# Mutating a minibinder against the guanylate cyclase domain of Mb2235

An aspartate at the edge of a largely hydrophobic surface marks the binding site on the guanylate cyclase domain of Mb2235, an uncharacterized protein from Mycobacterium bovis. All structures and binding outcomes here are computed predictions, not laboratory measurements.

Target sequence: GIGFADLSSFTALTQALTPAQLQDLLTEFDAAVTDVVHADGGRLVKFIGDAVMWVSSSPERLVRAAVDLVDHPGARAAELQVRAGLAYGTVLALNGDYFGNPVNLAARLV

Starting 66-residue minibinder: MSEAIRLFIEEILKAFAESPRLAALVRAEDSPDGKTRRLLARLVYVDEDNNELSYEDIPYEYVIPQ

Backbone model:
Amino acid sequence: GIGFADLSSFTALTQALTPAQLQDLLTEFDAAVTDVVHADGGRLVKFIGDAVMWVSSSPERLVRAAVDLVDHPGARAAELQVRAGLAYGTVLALNGDYFGNPVNLAARLV
Amino acid sequence: MSEAIRLFIEEILKAFAESPRLAALVRAEDSPDGKTRRLLARLVYVDEDNNELSYEDIPYEYVIPQ
């Protein structure tokens, strides 16, 4: 399964924060995503600006990771609003990246 | 893990098990007083070309633990 997570308020944050504050926030987001994805047995694929892509072989683990991200205590404390788009299906794994209709669909929802 | 979160996850998983072409958008909203959280899943059902056919919203609410 394929997951994408992003910061739904990112544009507003870029207008309200200094570059240093924004970097700290993105560092916290990256750390939270990494912790959750690894704890749920997934694999981080890549970071795309304010978004991250991960993969999981289990529907339960994919959904649980998504909930853990949107419900993450650190993200709440930082006033981050995280959204997660999820899809399952056949994908092509190439050079550490993933391609296919599930990837496009999940990315489009976020 | 609260019962609401468990039920939320189970409902999404049931939908994935029953449909061959589904995507889910998951997000959360906190109440204005910060005491409750509403989890929202939009289940988007698509055709073979990823065109949206319909959607279903699943909301669950719980009191935020300290």

The aspartate, target D71, initially meets binder R37 and Y62. The binder's helix covers target V63 and V67, while its first strand forms backbone hydrogen bonds with target A84 and L86. Each round mutates the incumbent, the best binder so far.

## Round 1: N50G/I64P

N50G/I64P is predicted to matter little for binding. Loop residue G50 keeps the backbone hydrogen bond to target R108 but lacks the side chain that bonded to target N101. P64 gains contact with target R76, which loses its salt bridge to binder D30. These changes may offset one another, and the starting design stays.

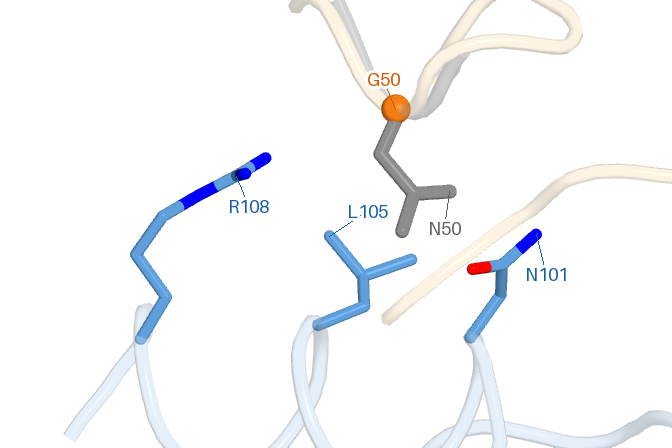
Binder N50G beside target N101, L105 and R108, with the old side chain gray, the new residue orange and target residues blue. Only one of the repeated predictions is pictured each time, with dashes for its possible hydrogen bonds; the description keeps to bonds found in a majority of the models.

## Round 2: L13I/V26L/R27S/D49N

For predicted binding, L13I/V26L/R27S/D49N is beneficial. On the first strand, L26 trades target V70 for A66, V67 and L86 and keeps its backbone bond to A84. Helix residue I13 retains target E60 and V63 but leaves P59. Position 27 remains peripheral, and 49 has no steady contact. Better hydrophobic fit is plausible, though no mutation is isolated. All four carry forward.

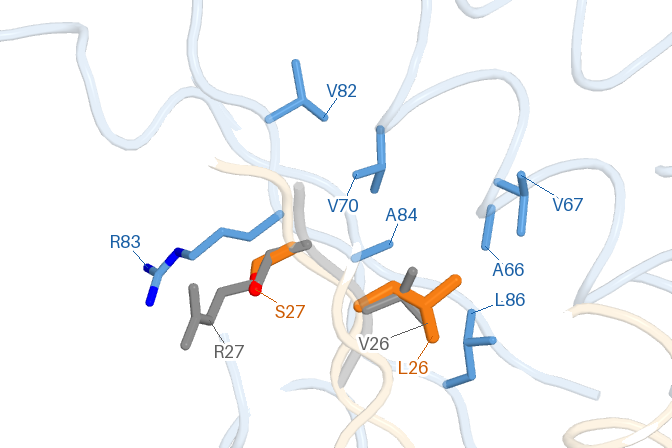
Binder V26L and R27S with target A66, V67, V70, R83, A84 and L86.

## Round 3: P20A/L40R/V63P

Bearing P20A/L40R/V63P, the binder is expected to bind with about unchanged strength. These binder positions, in a loop and the second and third strands, make no steady target contact before or after, which may explain the tolerance. The incumbent stands.

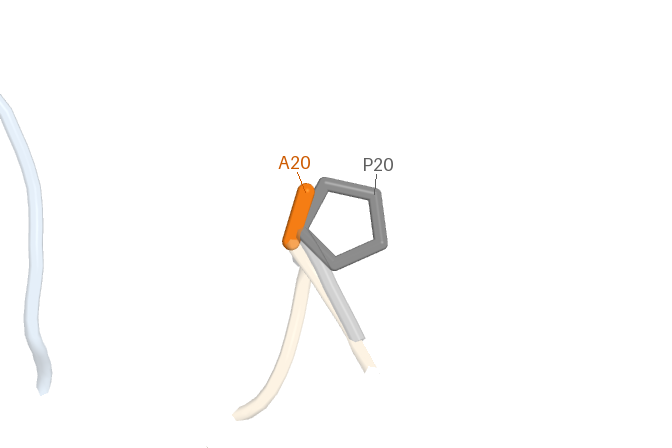
Binder P20A, with no target residue near enough to draw.

## Round 4: M1E/F16M/L26Y/N50Y

As a result of M1E/F16M/L26Y/N50Y, much predicted affinity is lost. Helix residue F16 touched target V63, L86, A87 and Y88, whereas M16 keeps only Y88. Y26 abandons leucine's hydrophobic partners for target R83, Y50 bonds to target Y88 instead of R108, and E1 has no steady contact.

The binder shifts, losing its backbone bonds to target A84 and L86. Tyrosine may be too bulky at position 26, although the other mutations could contribute. The set is discarded.

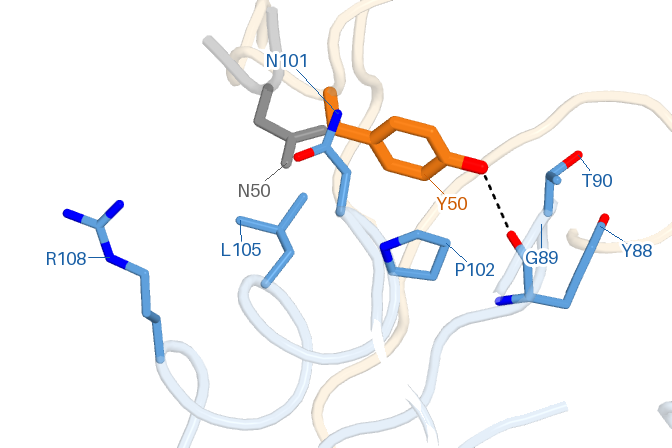
Binder N50Y with target Y88, N101, P102, L105 and R108.

## Round 5: L7R/I13L

Introduced into the incumbent, L7R/I13L roughly preserves modelled binding. Helix position 7 stays off the interface. L13 regains target P59, while binder F16 loses target L86 and A87, so the helix appears to exchange contacts without net benefit. Neither mutation is kept.

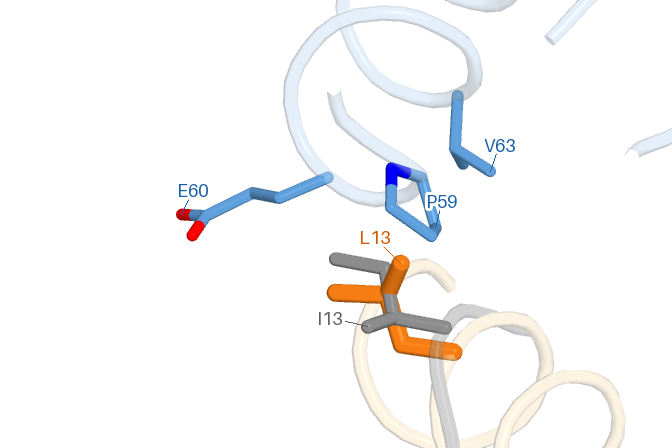
Binder I13L with target P59, E60 and V63.

## Round 6: L22A/A24Y/L25W/V46W

L22A/A24Y/L25W/V46W is a large loss for predicted binding. In the incumbent, these strand residues face the target: A24 pairs with target L86, L25 and V46 meet target L109 and L105, and L22 grazes the surface. The mutant cannot be placed reliably, so its contacts are unknown. Three large aromatics may overcrowd the paired strands. The incumbent remains.

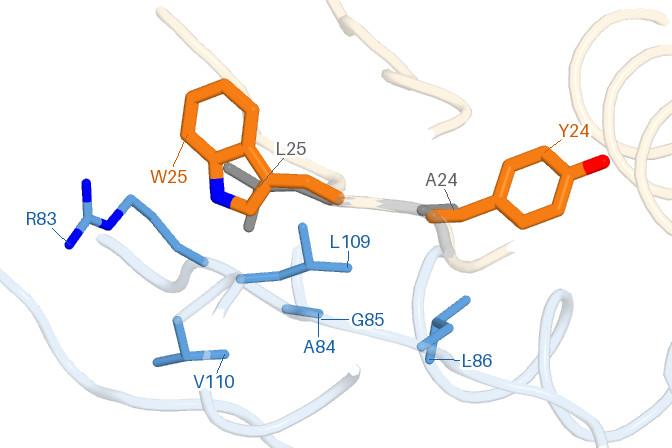
Binder L25W and A24Y with target A84, G85, L86 and L109.

## Round 7: L7R/A23G

For computed binding, L7R/A23G is an improvement. R7 again has no steady contact. On the first strand, G23 only brushes target L105 and L109, where alanine rested. Elsewhere, binder V44 reaches target L109, and the backbone of binder E48 bonds to target N101. Removing the methyl group may let the sheet settle differently, but neither mutation is tested alone. Both join the incumbent.

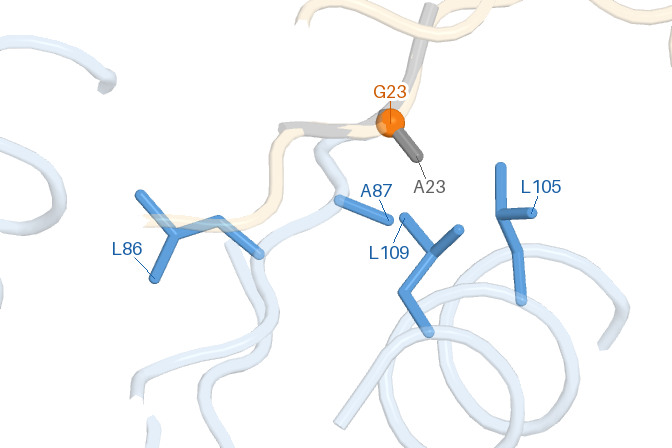
Binder A23G with target L86, A87, L105 and L109.

## Round 8: F16M/L25A/N50V

With F16M/L25A/N50V, the binder is predicted to bind slightly less strongly. Of phenylalanine's partners, M16 retains only target A87, and A25 scarcely reaches target L109. V50 replaces a hydrogen bond to target N101 with packing against N101 and L105. A new salt bridge from binder E10 to target R64 may soften the loss of hydrophobic coverage. The set is dropped.

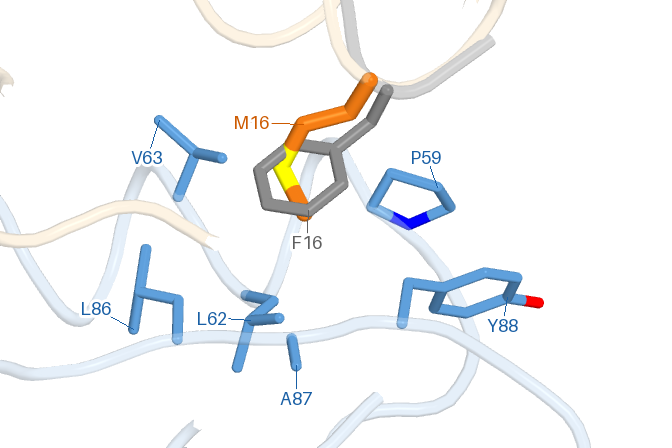
Binder F16M with target V63, L86, A87 and Y88.

## Round 9: F8L/I13T/A17R/T36Y

Following F8L/I13T/A17R/T36Y, modelled affinity falls. T13 keeps target P59 and E60 but loses V63. L8, like F8, only skims target V67, R17 comes marginally near target P59 and E60, and Y36 stays off the interface. A small polar residue at 13 may suit this hydrophobic patch poorly, though its effect is not isolated. The incumbent is unchanged.

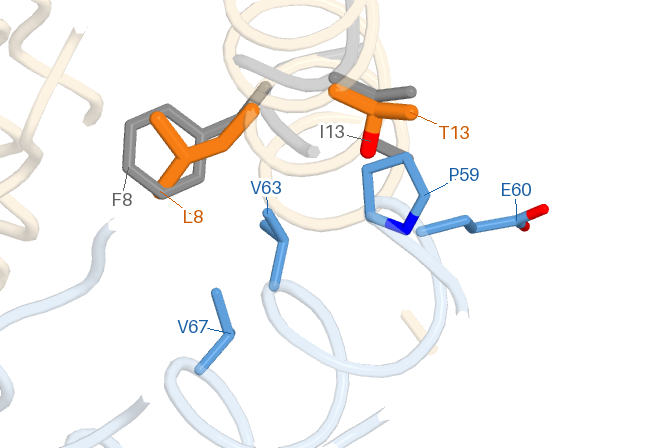
Binder I13T and F8L with target P59, E60, V63 and V67.

## Round 10: I13L/K14R/R21Y

Built into the incumbent, I13L/K14R/R21Y loosens predicted binding. L13 has the same partners as I13, and positions 14 and 21 have none, so their own contacts do not explain the result. The cost may be indirect, as binder I9, F16 and A24 lose packing against target V67, V63 and L86, respectively. Nothing carries forward.

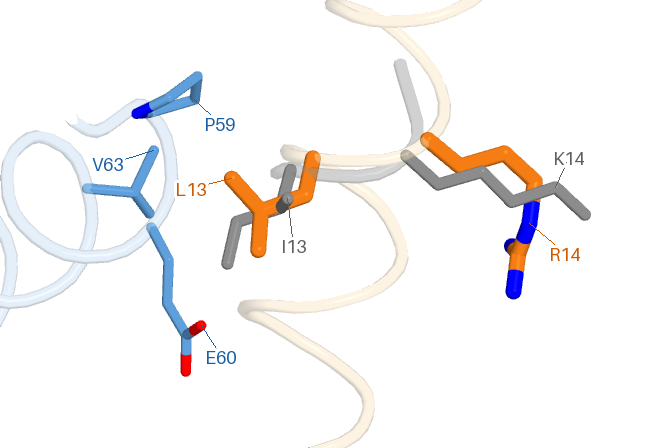
Binder I13L and K14R with target P59, E60 and V63.

## Round 11: K14R/A17Y/S19A

K14R/A17Y/S19A is a gain for predicted binding. Where helix residue A17 had no steady contact, Y17 lies against target P59 and E60 and hydrogen-bonds to the glutamate. Binder F16 also reaches target P59. Tyrosine's ring and hydroxyl offer a plausible, unproven explanation, since R14 and A19 remain off the interface. All three are adopted.

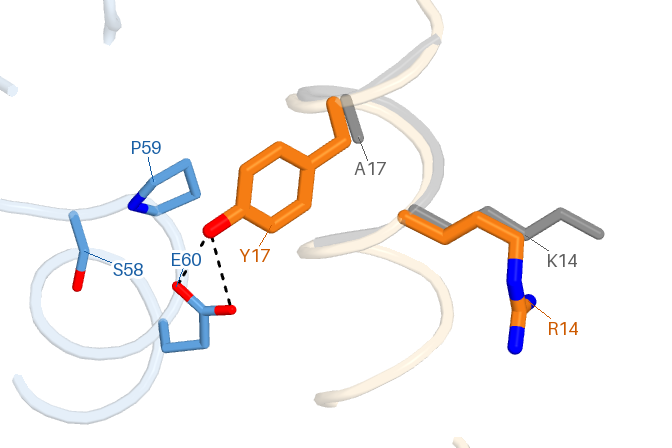
Binder A17Y and K14R with target S58, P59 and E60.

## Round 12: L25I/Y62H

For modelled binding, L25I/Y62H is harmful. I25 still touches target L109, and H62, on the third strand, still hydrogen-bonds to target D71, leaving no direct explanation. Altered side-chain shapes may disturb the sheet, since binder V44 loses target L109 and binder E48 loses its bond to target N101. The pair is rejected.

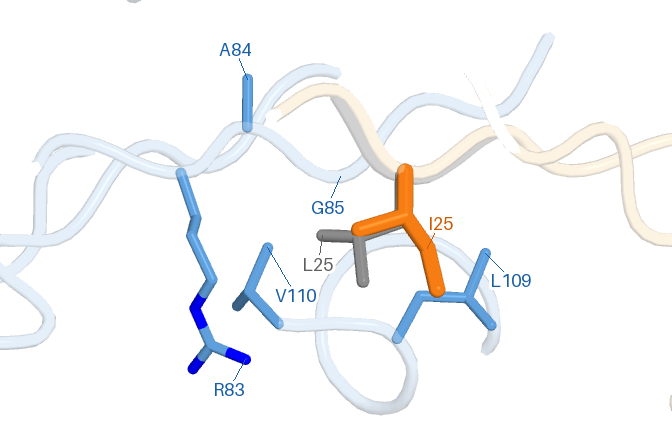
Binder L25I with target R83, A84, G85, L109 and V110.

## Round 13: Y17R/L26V

Carrying Y17R/L26V, the binder is expected to bind about as strongly as before. R17 gives up target P59 but forms a salt bridge with target E60. V26 exchanges target A66 and V67 for V70, preserving the backbone bond to A84. Both may be workable alternatives, or their effects may cancel. Y17 and L26 stay.

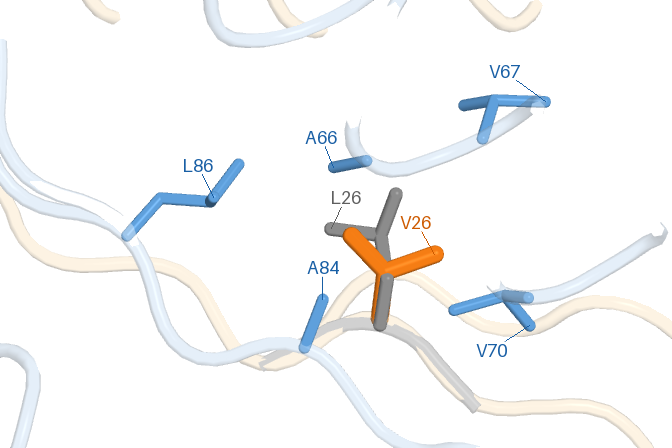
Binder L26V with target A66, V67, V70, A84 and L86.

## Round 14: I5T/D30N/Y60E

As a result of I5T/D30N/Y60E, a little predicted affinity is gained. On the first strand, D30 only grazed target R76, whereas N30 bonds to its backbone and contacts target E79. A neutral amide can donate that bond and probably sits more easily beside a glutamate. T5 remains peripheral and binder position 60 makes no steady contact, though either could contribute. All three are kept.

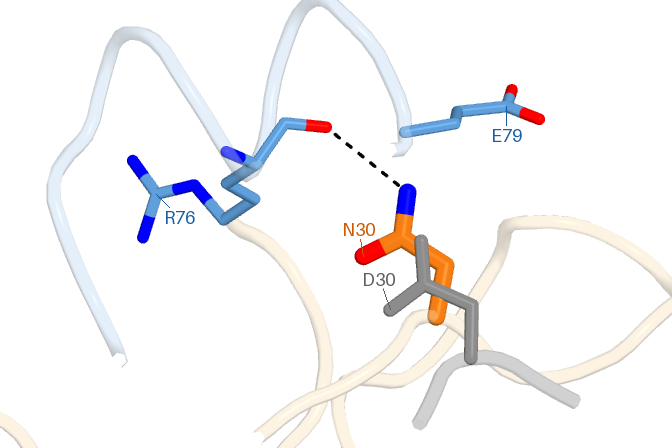
Binder D30N with target R76 and E79.

## The resulting design

The round 14 design is the best overall, with a confidently modelled interface and far better predicted binding than the start. It combines L13I/V26L/R27S/D49N, L7R/A23G, K14R/A17Y/S19A and I5T/D30N/Y60E.

Final sequence: MSEATRRFIEEIIRAFYEAPRLGALLSAENSPDGKTRRLLARLVYVDENNNELSYEDIPEEYVIPQ

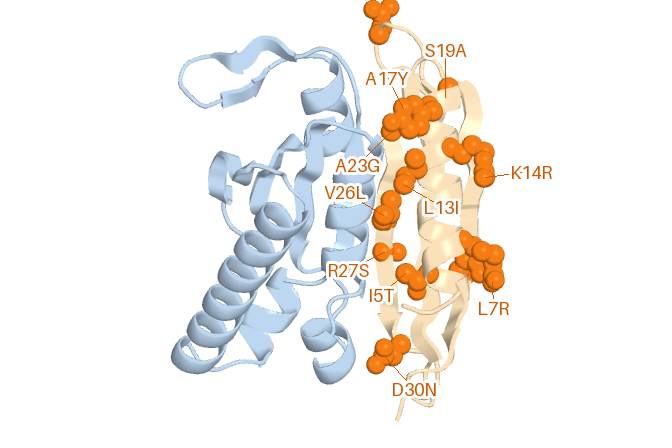
The final complex, with the target pale blue, the binder pale orange and side chains that differ from the start as orange spheres.

## What the target wants

The predictions favor a binder strand whose positions 24 and 26 pair with the backbone of target L86 and A84. Small residues suit binder positions 23 and 24, leucine suits 25, and leucine or valine suits 26. On the helix, they favor isoleucine or possibly leucine at 13 over target V63, phenylalanine at 16 spanning target V63, L86 and Y88, and tyrosine or possibly arginine at 17 bonding to target E60. At the polar rim, binder R37 and Y62 engage target D71, N30 meets target R76, and N50 meets target N101 and R108.

Because mutations come in groups, the cautions are inferences. The predictions argue most strongly against bulky aromatics at binder positions 24, 25, 26 and 46, and also disfavor methionine at 16, threonine at 13 and the combination L25I/Y62H.